Student: How does a binder grip a surface where greasy side chains lie among charged ones? This site mixes phenylalanine and methionine with glutamate and lysine. The target is 2-amino-4-hydroxy-6-hydroxymethyldihydropteridine pyrophosphokinase from Prevotellaceae: MSVRILIALGSNHEQEKNVAFAMERLHSFFPSISFSRMLWTEPIGIASDRFVNALALADTDKEQEEVERILKQVEKECGRTREEKMRNIIRLDLDLLQWGTVRLREQDWERDYIRLLLQEMQWAF

The starting design is a 93-residue minibinder: LDPPASFSALSPRERRLARRIERILARGVRRPRPPTAQDRGLYFYLGAEGLYYYRNDPSPARREAIRRRIAEAVPGVSEEALREAMRVIDEGR

Predicted complex (target, then binder):
Amino acid sequence: MSVRILIALGSNHEQEKNVAFAMERLHSFFPSISFSRMLWTEPIGIASDRFVNALALADTDKEQEEVERILKQVEKECGRTREEKMRNIIRLDLDLLQWGTVRLREQDWERDYIRLLLQEMQWAF
Amino acid sequence: LDPPASFSALSPRERRLARRIERILARGVRRPRPPTAQDRGLYFYLGAEGLYYYRNDPSPARREAIRRRIAEAVPGVSEEALREAMRVIDEGR
């Protein structure tokens, strides 16, 4: 039985390149995946360069633990380090925002870009 | 008229065209080292994005906007590679 998932993508360093890399990698794991456009956004809560954000929507038979492992794997492939994170350099963040009907990271859902991009993707279907 | 893009909605043919655009751009950027996986990902994305927008609005103005978008996102791309990439965009109409 498949579950609908929503993934947030973000980068503030080599922004479009790292988000595009993530899109390719996620497509290899989730053949049904679709992506929003890339959107430039201002950082929230940190002093850093601007972000590129995108959303990904997929249906999956994978367990949630496996999906989380895949997201961490793709993040690591971009070369993310602890020192860079402490300096607000985020090559790639991948966050699971929804699992089926359950919203995860509830506070993240208040961000304007999520509503904008999600509506754009839903109209495309 | 500005529907949001979802490049996963591309047909298998359009995805193959986006791969051609990726290869054109990868060969057409002057650099001392081969393109990284991140570079190639961006080139594919730009091709997919361009094909999607041109399919939905095949006007000269949209074509120019796509060309400009690629040129800005890929510093150092040759004019020849850019022209070749745009010819592939034209095929996706």

Tutor: It has to cover the nonpolar patches while leaving the charges with water or a partner. All structures and effects here come from computation, not from experiment.

Student: What does Tyr53→Glu do, in the binder's second helix?

Tutor: It is predicted to diminish binding sharply. Tyr53 has no steady contact with the target, yet with glutamate the binder cannot be placed confidently. Contacts don't explain this; perhaps the ring supports the binder's own fold.

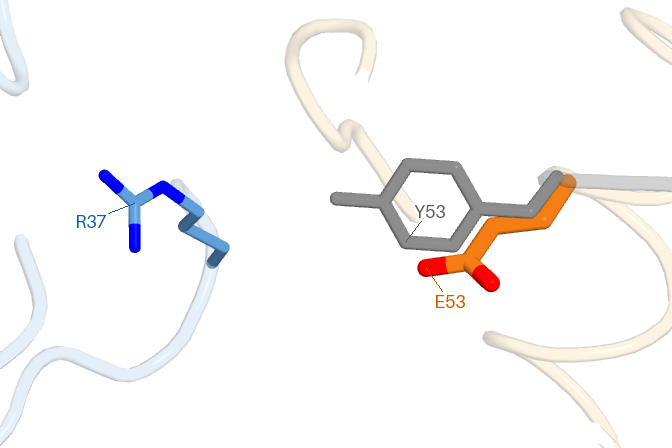
Tyr53→Glu with target Arg37, showing the old side chain in gray, the new in orange and the target in blue. The close-ups each come from a single predicted structure, whose polar contacts are dashed; a bond that most other predictions lack is treated as absent in the text.

Student: And Ala5→Phe, in the opening loop?

Tutor: The modelled interaction gets much stronger, and this design becomes the baseline. Alanine only grazes target Phe35, Ser36 and Arg37, whereas phenylalanine forms a backbone-to-backbone hydrogen bond with Phe35. The binder shifts, bringing its Pro4 against target Met121 and its Phe7 against Glu24 and His27, while some helical contacts disappear, including binder Arg19's salt bridge to Glu24. A backbone bond needs no ring, so the benefit may come from reseating the loop.

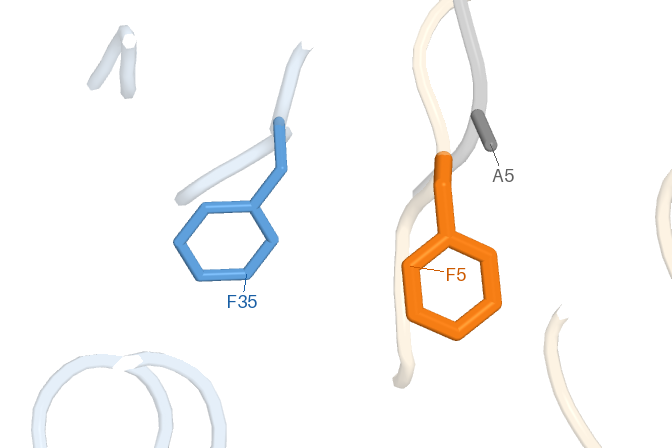
Ala5→Phe with target Phe35, the old binder laid onto the new pose.

Student: What about Ser8→Tyr, in the same loop?

Tutor: That is computed to be very unfavorable. In the baseline, serine hydrogen-bonds to the backbone of target Pro31. Tyrosine instead leans on target Phe35, and the pose shifts, so the bulky ring may unseat the loop.

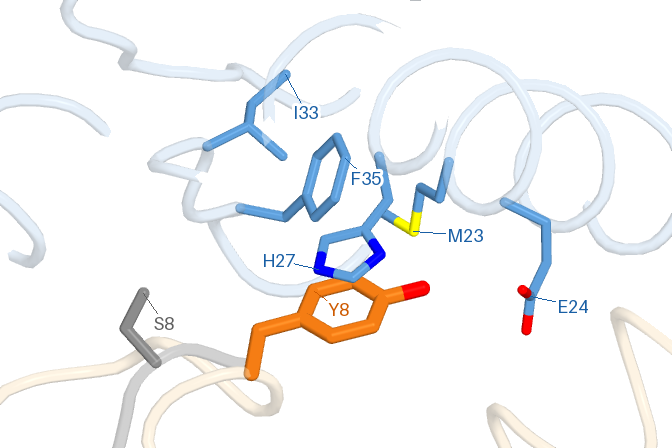
Ser8→Tyr with target Met23, His27 and Phe35, the old binder laid onto the new pose.

Student: How does Phe44→Ala fare, in the second helix?

Tutor: This design is expected to be a much weaker binder. Phenylalanine lies against target Glu24, which alanine hardly reaches, and binder Ser8 loses its hydrogen bond. The ring probably covers the nonpolar stem of that glutamate.

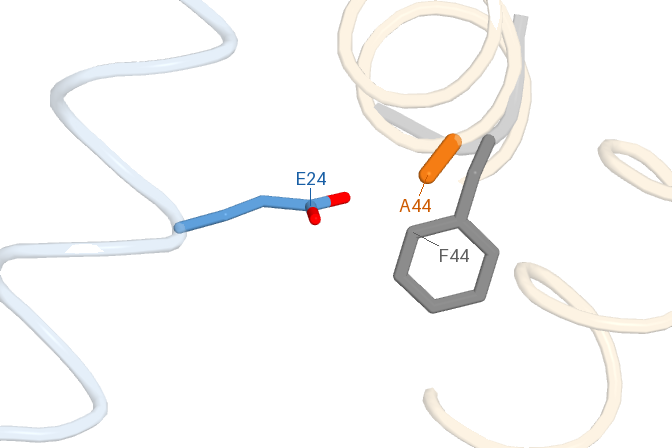
Phe44→Ala with target Glu24.

Student: And Gly41→Ala, a turn earlier?

Tutor: It is predicted to boost binding, and joins Phe5 in the baseline. Glycine has no lasting contact, but the new methyl nestles against target Ala20, Phe21 and Glu24. The pose shifts, restoring binder Arg19's salt bridge and Ala37's contact with target Phe21, though Phe5 gives up its hydrogen bond. Alanine plausibly fills a small hollow and steadies the helix.

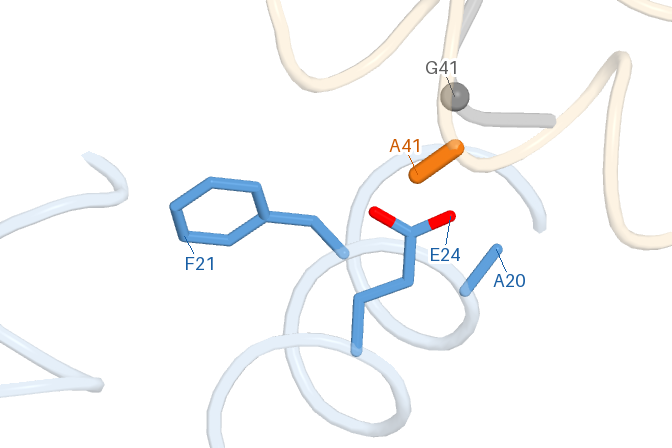
Gly41→Ala with target Ala20, Phe21 and Glu24.

Student: What happens with Phe44→Gln?

Tutor: The modelled interaction gets far weaker. Phe44 only brushes target Glu24 in this baseline, yet glutamine leaves no reliable pose. Together with the alanine result, that suggests the ring matters beyond its direct contact, possibly by bracing the binder.

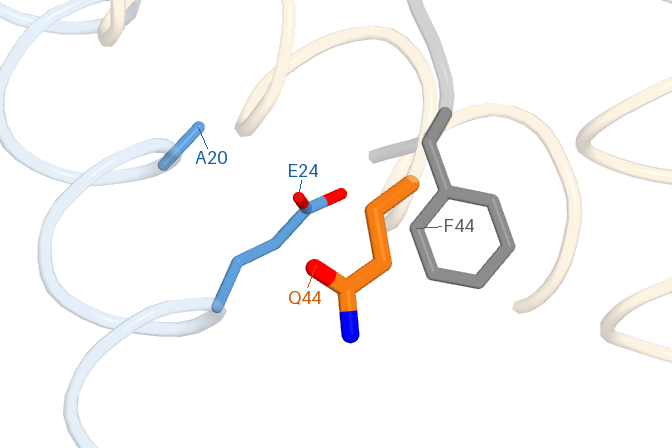
Phe44→Gln laid onto the baseline pose, with target Ala20 and Glu24.

Student: And Ala73→Tyr, in the third helix?

Tutor: It is computed to be strongly unfavorable. Tyrosine presses against target Glu16, which alanine scarcely meets, but binder Arg69 loses its salt bridge to that residue. Trading a charge pair for a ring contact appears costly here.

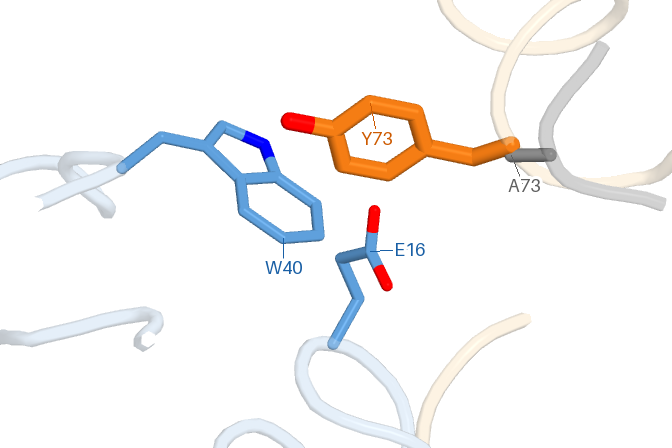
Ala73→Tyr with target Glu16 and Trp40.

Student: What does Gln38→Trp do, early in the second helix?

Tutor: It is predicted to diminish binding. Glutamine rests on target Lys17 and Phe21. Tryptophan keeps both, reaches Cys78 and hydrogen-bonds to Asn18. The contacts grow, so they don't account for the decline.

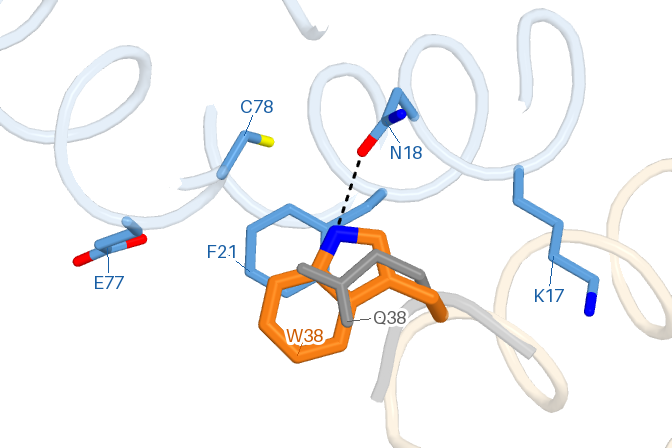
Gln38→Trp with target Lys17, Asn18, Phe21 and Cys78.

Student: How about Phe7→Leu, back in the loop?

Tutor: Predicted binding is about the same, and the baseline keeps phenylalanine. Both side chains sit against target Met23 and Phe35, and neighboring loop residues pick up contacts in the leucine design. This patch seems to accept hydrophobic bulk with or without a ring.

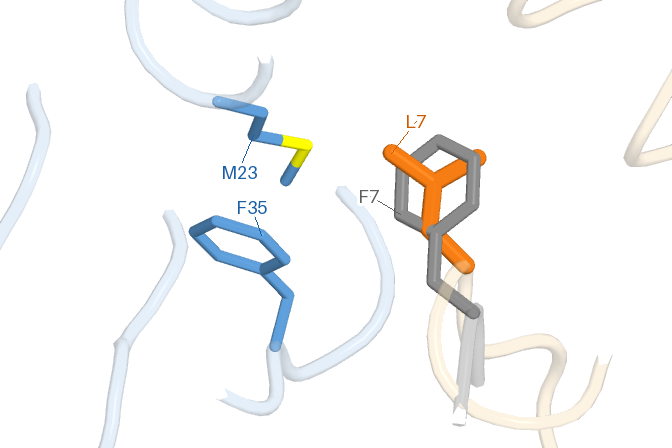
Phe7→Leu with target Met23 and Phe35.

Student: And Ala41→Met?

Tutor: A much weaker binder is expected. Methionine still meets target Phe21 and Glu24 but loses Ala20, and binder Ala37 comes away from Phe21. New hydrogen bonds in the loop don't compensate. The space apparently suits a methyl, with glycine underfilling it and methionine crowding it.

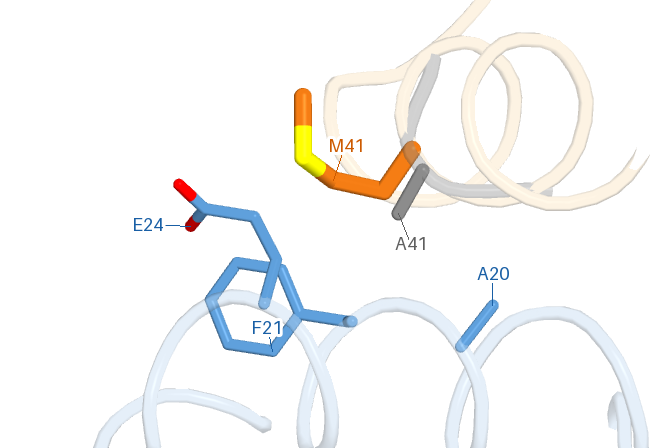
Ala41→Met with target Ala20, Phe21 and Glu24.

Student: What of Leu42→Val, next door?

Tutor: The substitution is computed to be unfavorable. Valine retains leucine's contacts with target Glu16 and Lys17 and adds Ala20, so no lost partner explains it. Its branching close to the backbone may suit the helix less well.

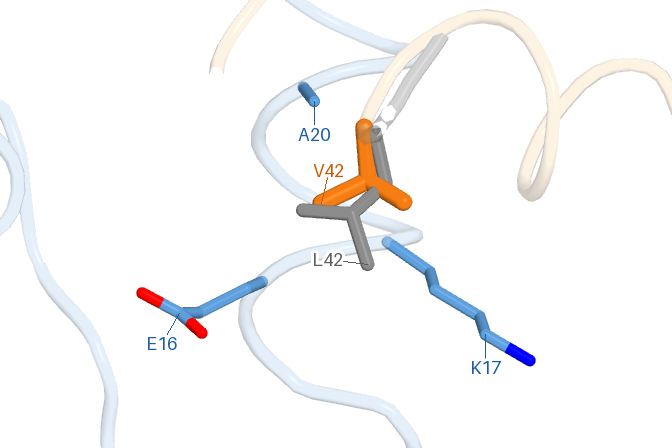
Leu42→Val with target Glu16, Lys17 and Ala20.

Student: And Leu42→Glu?

Tutor: That is predicted to diminish binding greatly. Leucine's fit against target Glu16 and Lys17 gives way to a complex with no dependable arrangement. Glutamate might in principle pair with the lysine, but it removes nonpolar surface and probably repels Glu16.

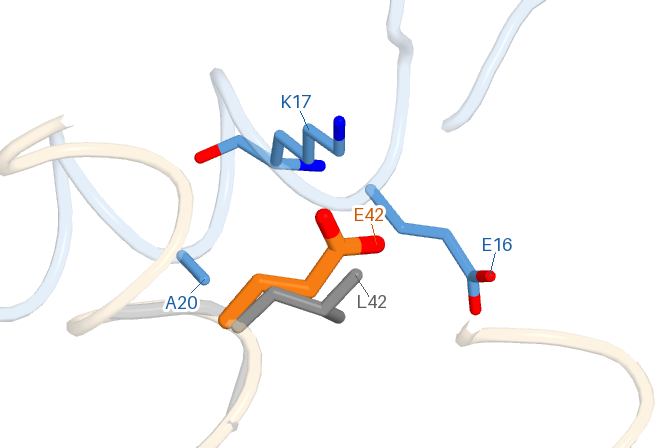
Leu42→Glu laid onto the baseline pose, with target Glu16, Lys17 and Ala20.

Student: What does Ala37→Pro do, at the start of that helix?

Tutor: The modelled interaction is essentially unchanged, so alanine stays. Either residue touches target Phe21. Proline is often tolerated in a helix's first turn, where its missing backbone hydrogen isn't needed.

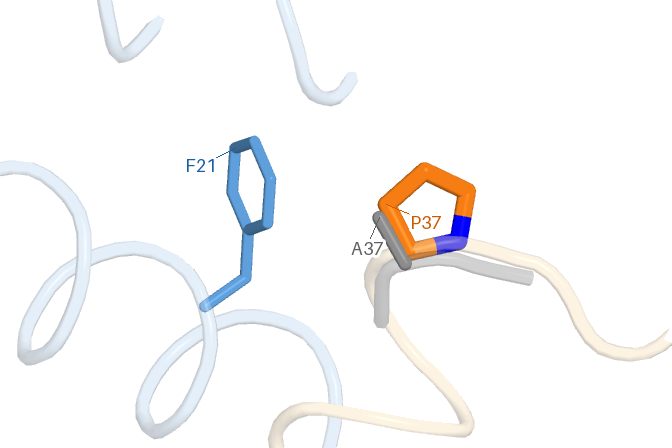
Ala37→Pro with target Phe21.

Student: How does Ser8→Gln compare with the baseline?

Tutor: It is computed to be roughly neutral and isn't carried forward. Serine now only skims target Ser34. Glutamine settles against it and hydrogen-bonds to the backbone of Ile33, but binder Phe7 loses target Phe35. These changes may cancel, and a flexible polar chain seems easier to accommodate than tyrosine.

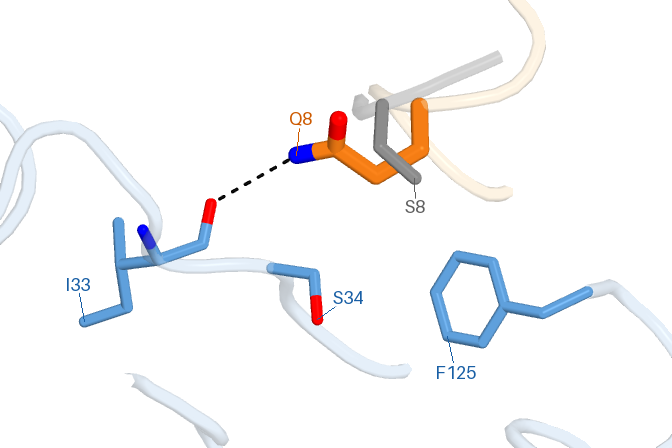
Ser8→Gln with target Ile33, Ser34 and Phe125.

Student: And Gln38→Val?

Tutor: The modelled interaction gets much weaker. Valine keeps target Lys17 and Phe21 and adds Asn18, so again the contacts offer no explanation. Since tryptophan also falls short, glutamine's slim shape and polar tip may suit this partly charged spot.

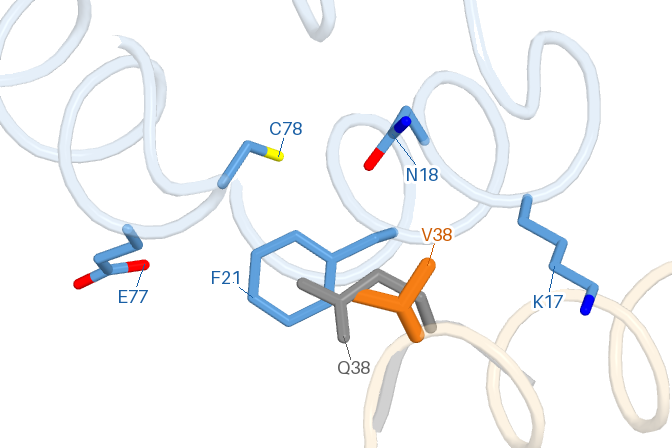
Gln38→Val with target Lys17, Asn18 and Phe21.

Student: What about Tyr45→Arg, further along the second helix?

Tutor: This design is expected to be a weaker binder. Tyrosine covers target Ala20, Met23 and Met38 and hydrogen-bonds to the Met38 backbone. Arginine keeps only Met23 and bonds to the backbone of Ser36 instead. A charged chain probably covers this nonpolar patch less well than a ring.

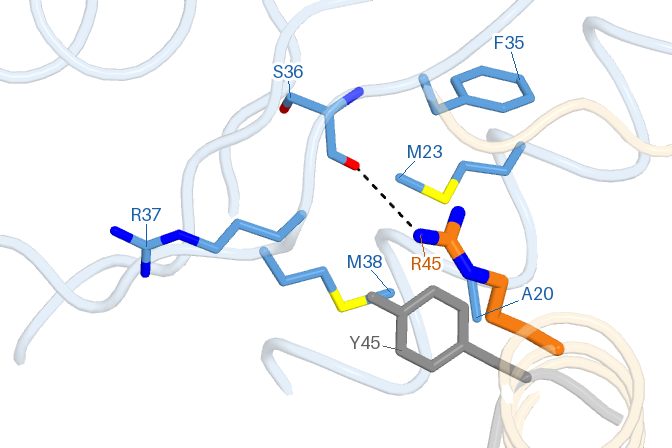
Tyr45→Arg with target Ala20, Met23, Ser36 and Met38.

Student: And Asp39→Glu, in the same helix?

Tutor: It is computed to be unfavorable. Both acids touch target Lys17 and form a salt bridge with it, so the cause isn't evident. The longer chain may give up more freedom to make the same pairing.

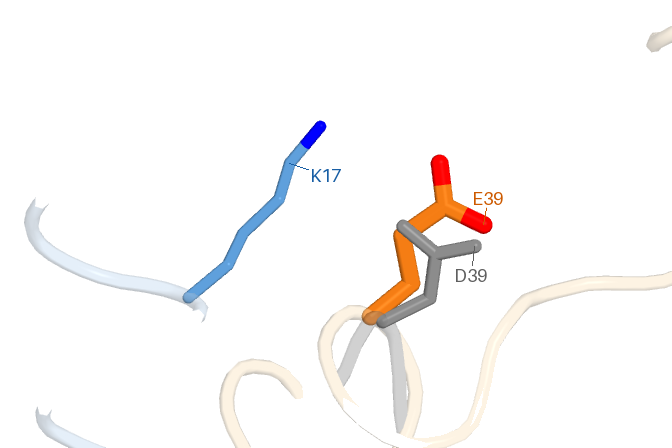
Asp39→Glu with target Lys17.

Student: What does Ser6→Gln do, in the opening loop?

Tutor: Predicted binding hardly moves, and serine stays. It makes only glancing contact with target Phe35 and Met121, and glutamine does likewise while also brushing Glu120. Neither seems engaged enough to matter.

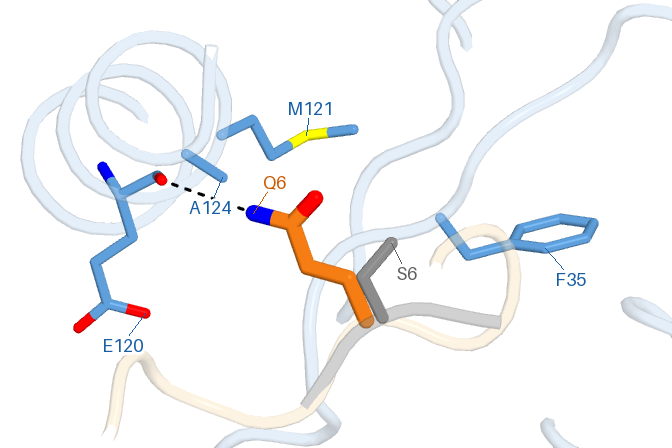
Ser6→Gln with target Phe35, Glu120 and Met121.

Student: Which design comes out best overall?

Tutor: Ala5→Phe + Gly41→Ala, which has a confidently modelled interface and is expected to be a much stronger binder than the start. Its sequence is: LDPPFSFSALSPRERRLARRIERILARGVRRPRPPTAQDRALYFYLGAEGLYYYRNDPSPARREAIRRRIAEAVPGVSEEALREAMRVIDEGR

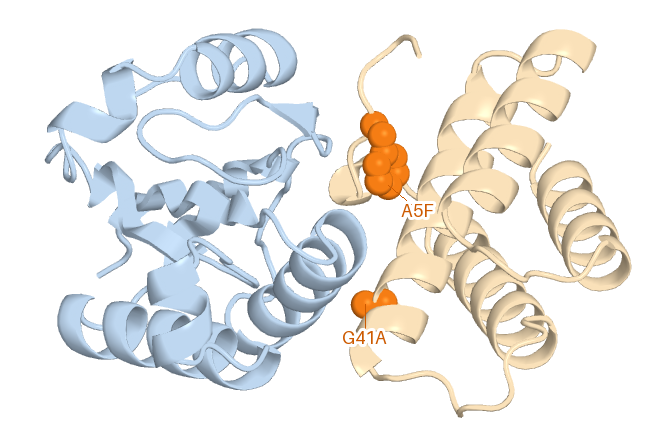
The final complex, with the target pale blue, the binder pale orange and the side chains from Ala5→Phe + Gly41→Ala as orange spheres.

Student: So what does this target want from a binder?

Tutor: The predictions favor an interface carried by the binder's second helix. They prefer a small alanine at 41 against target Ala20 and Phe21, leucine at 42 beside target Glu16 and Lys17, phenylalanine at 44, and tyrosine at 45 over the target's methionines. Around that core they favor glutamine at 38 and matched charges, with binder Asp39, Arg19 and Arg69 pairing with target Lys17, Glu24 and Glu16 respectively, although neither arginine is varied directly. In the loop they favor phenylalanine at 5 and a sizable hydrophobic residue at 7, while 6 and 8 accept serine or glutamine.

They argue against large side chains at binder positions 41 and 73, tyrosine at 8, charges like those tried at 42, 45 and 53, and losing the ring at 44. In these models, a side chain that fits its space counts for more than one that touches extra target residues.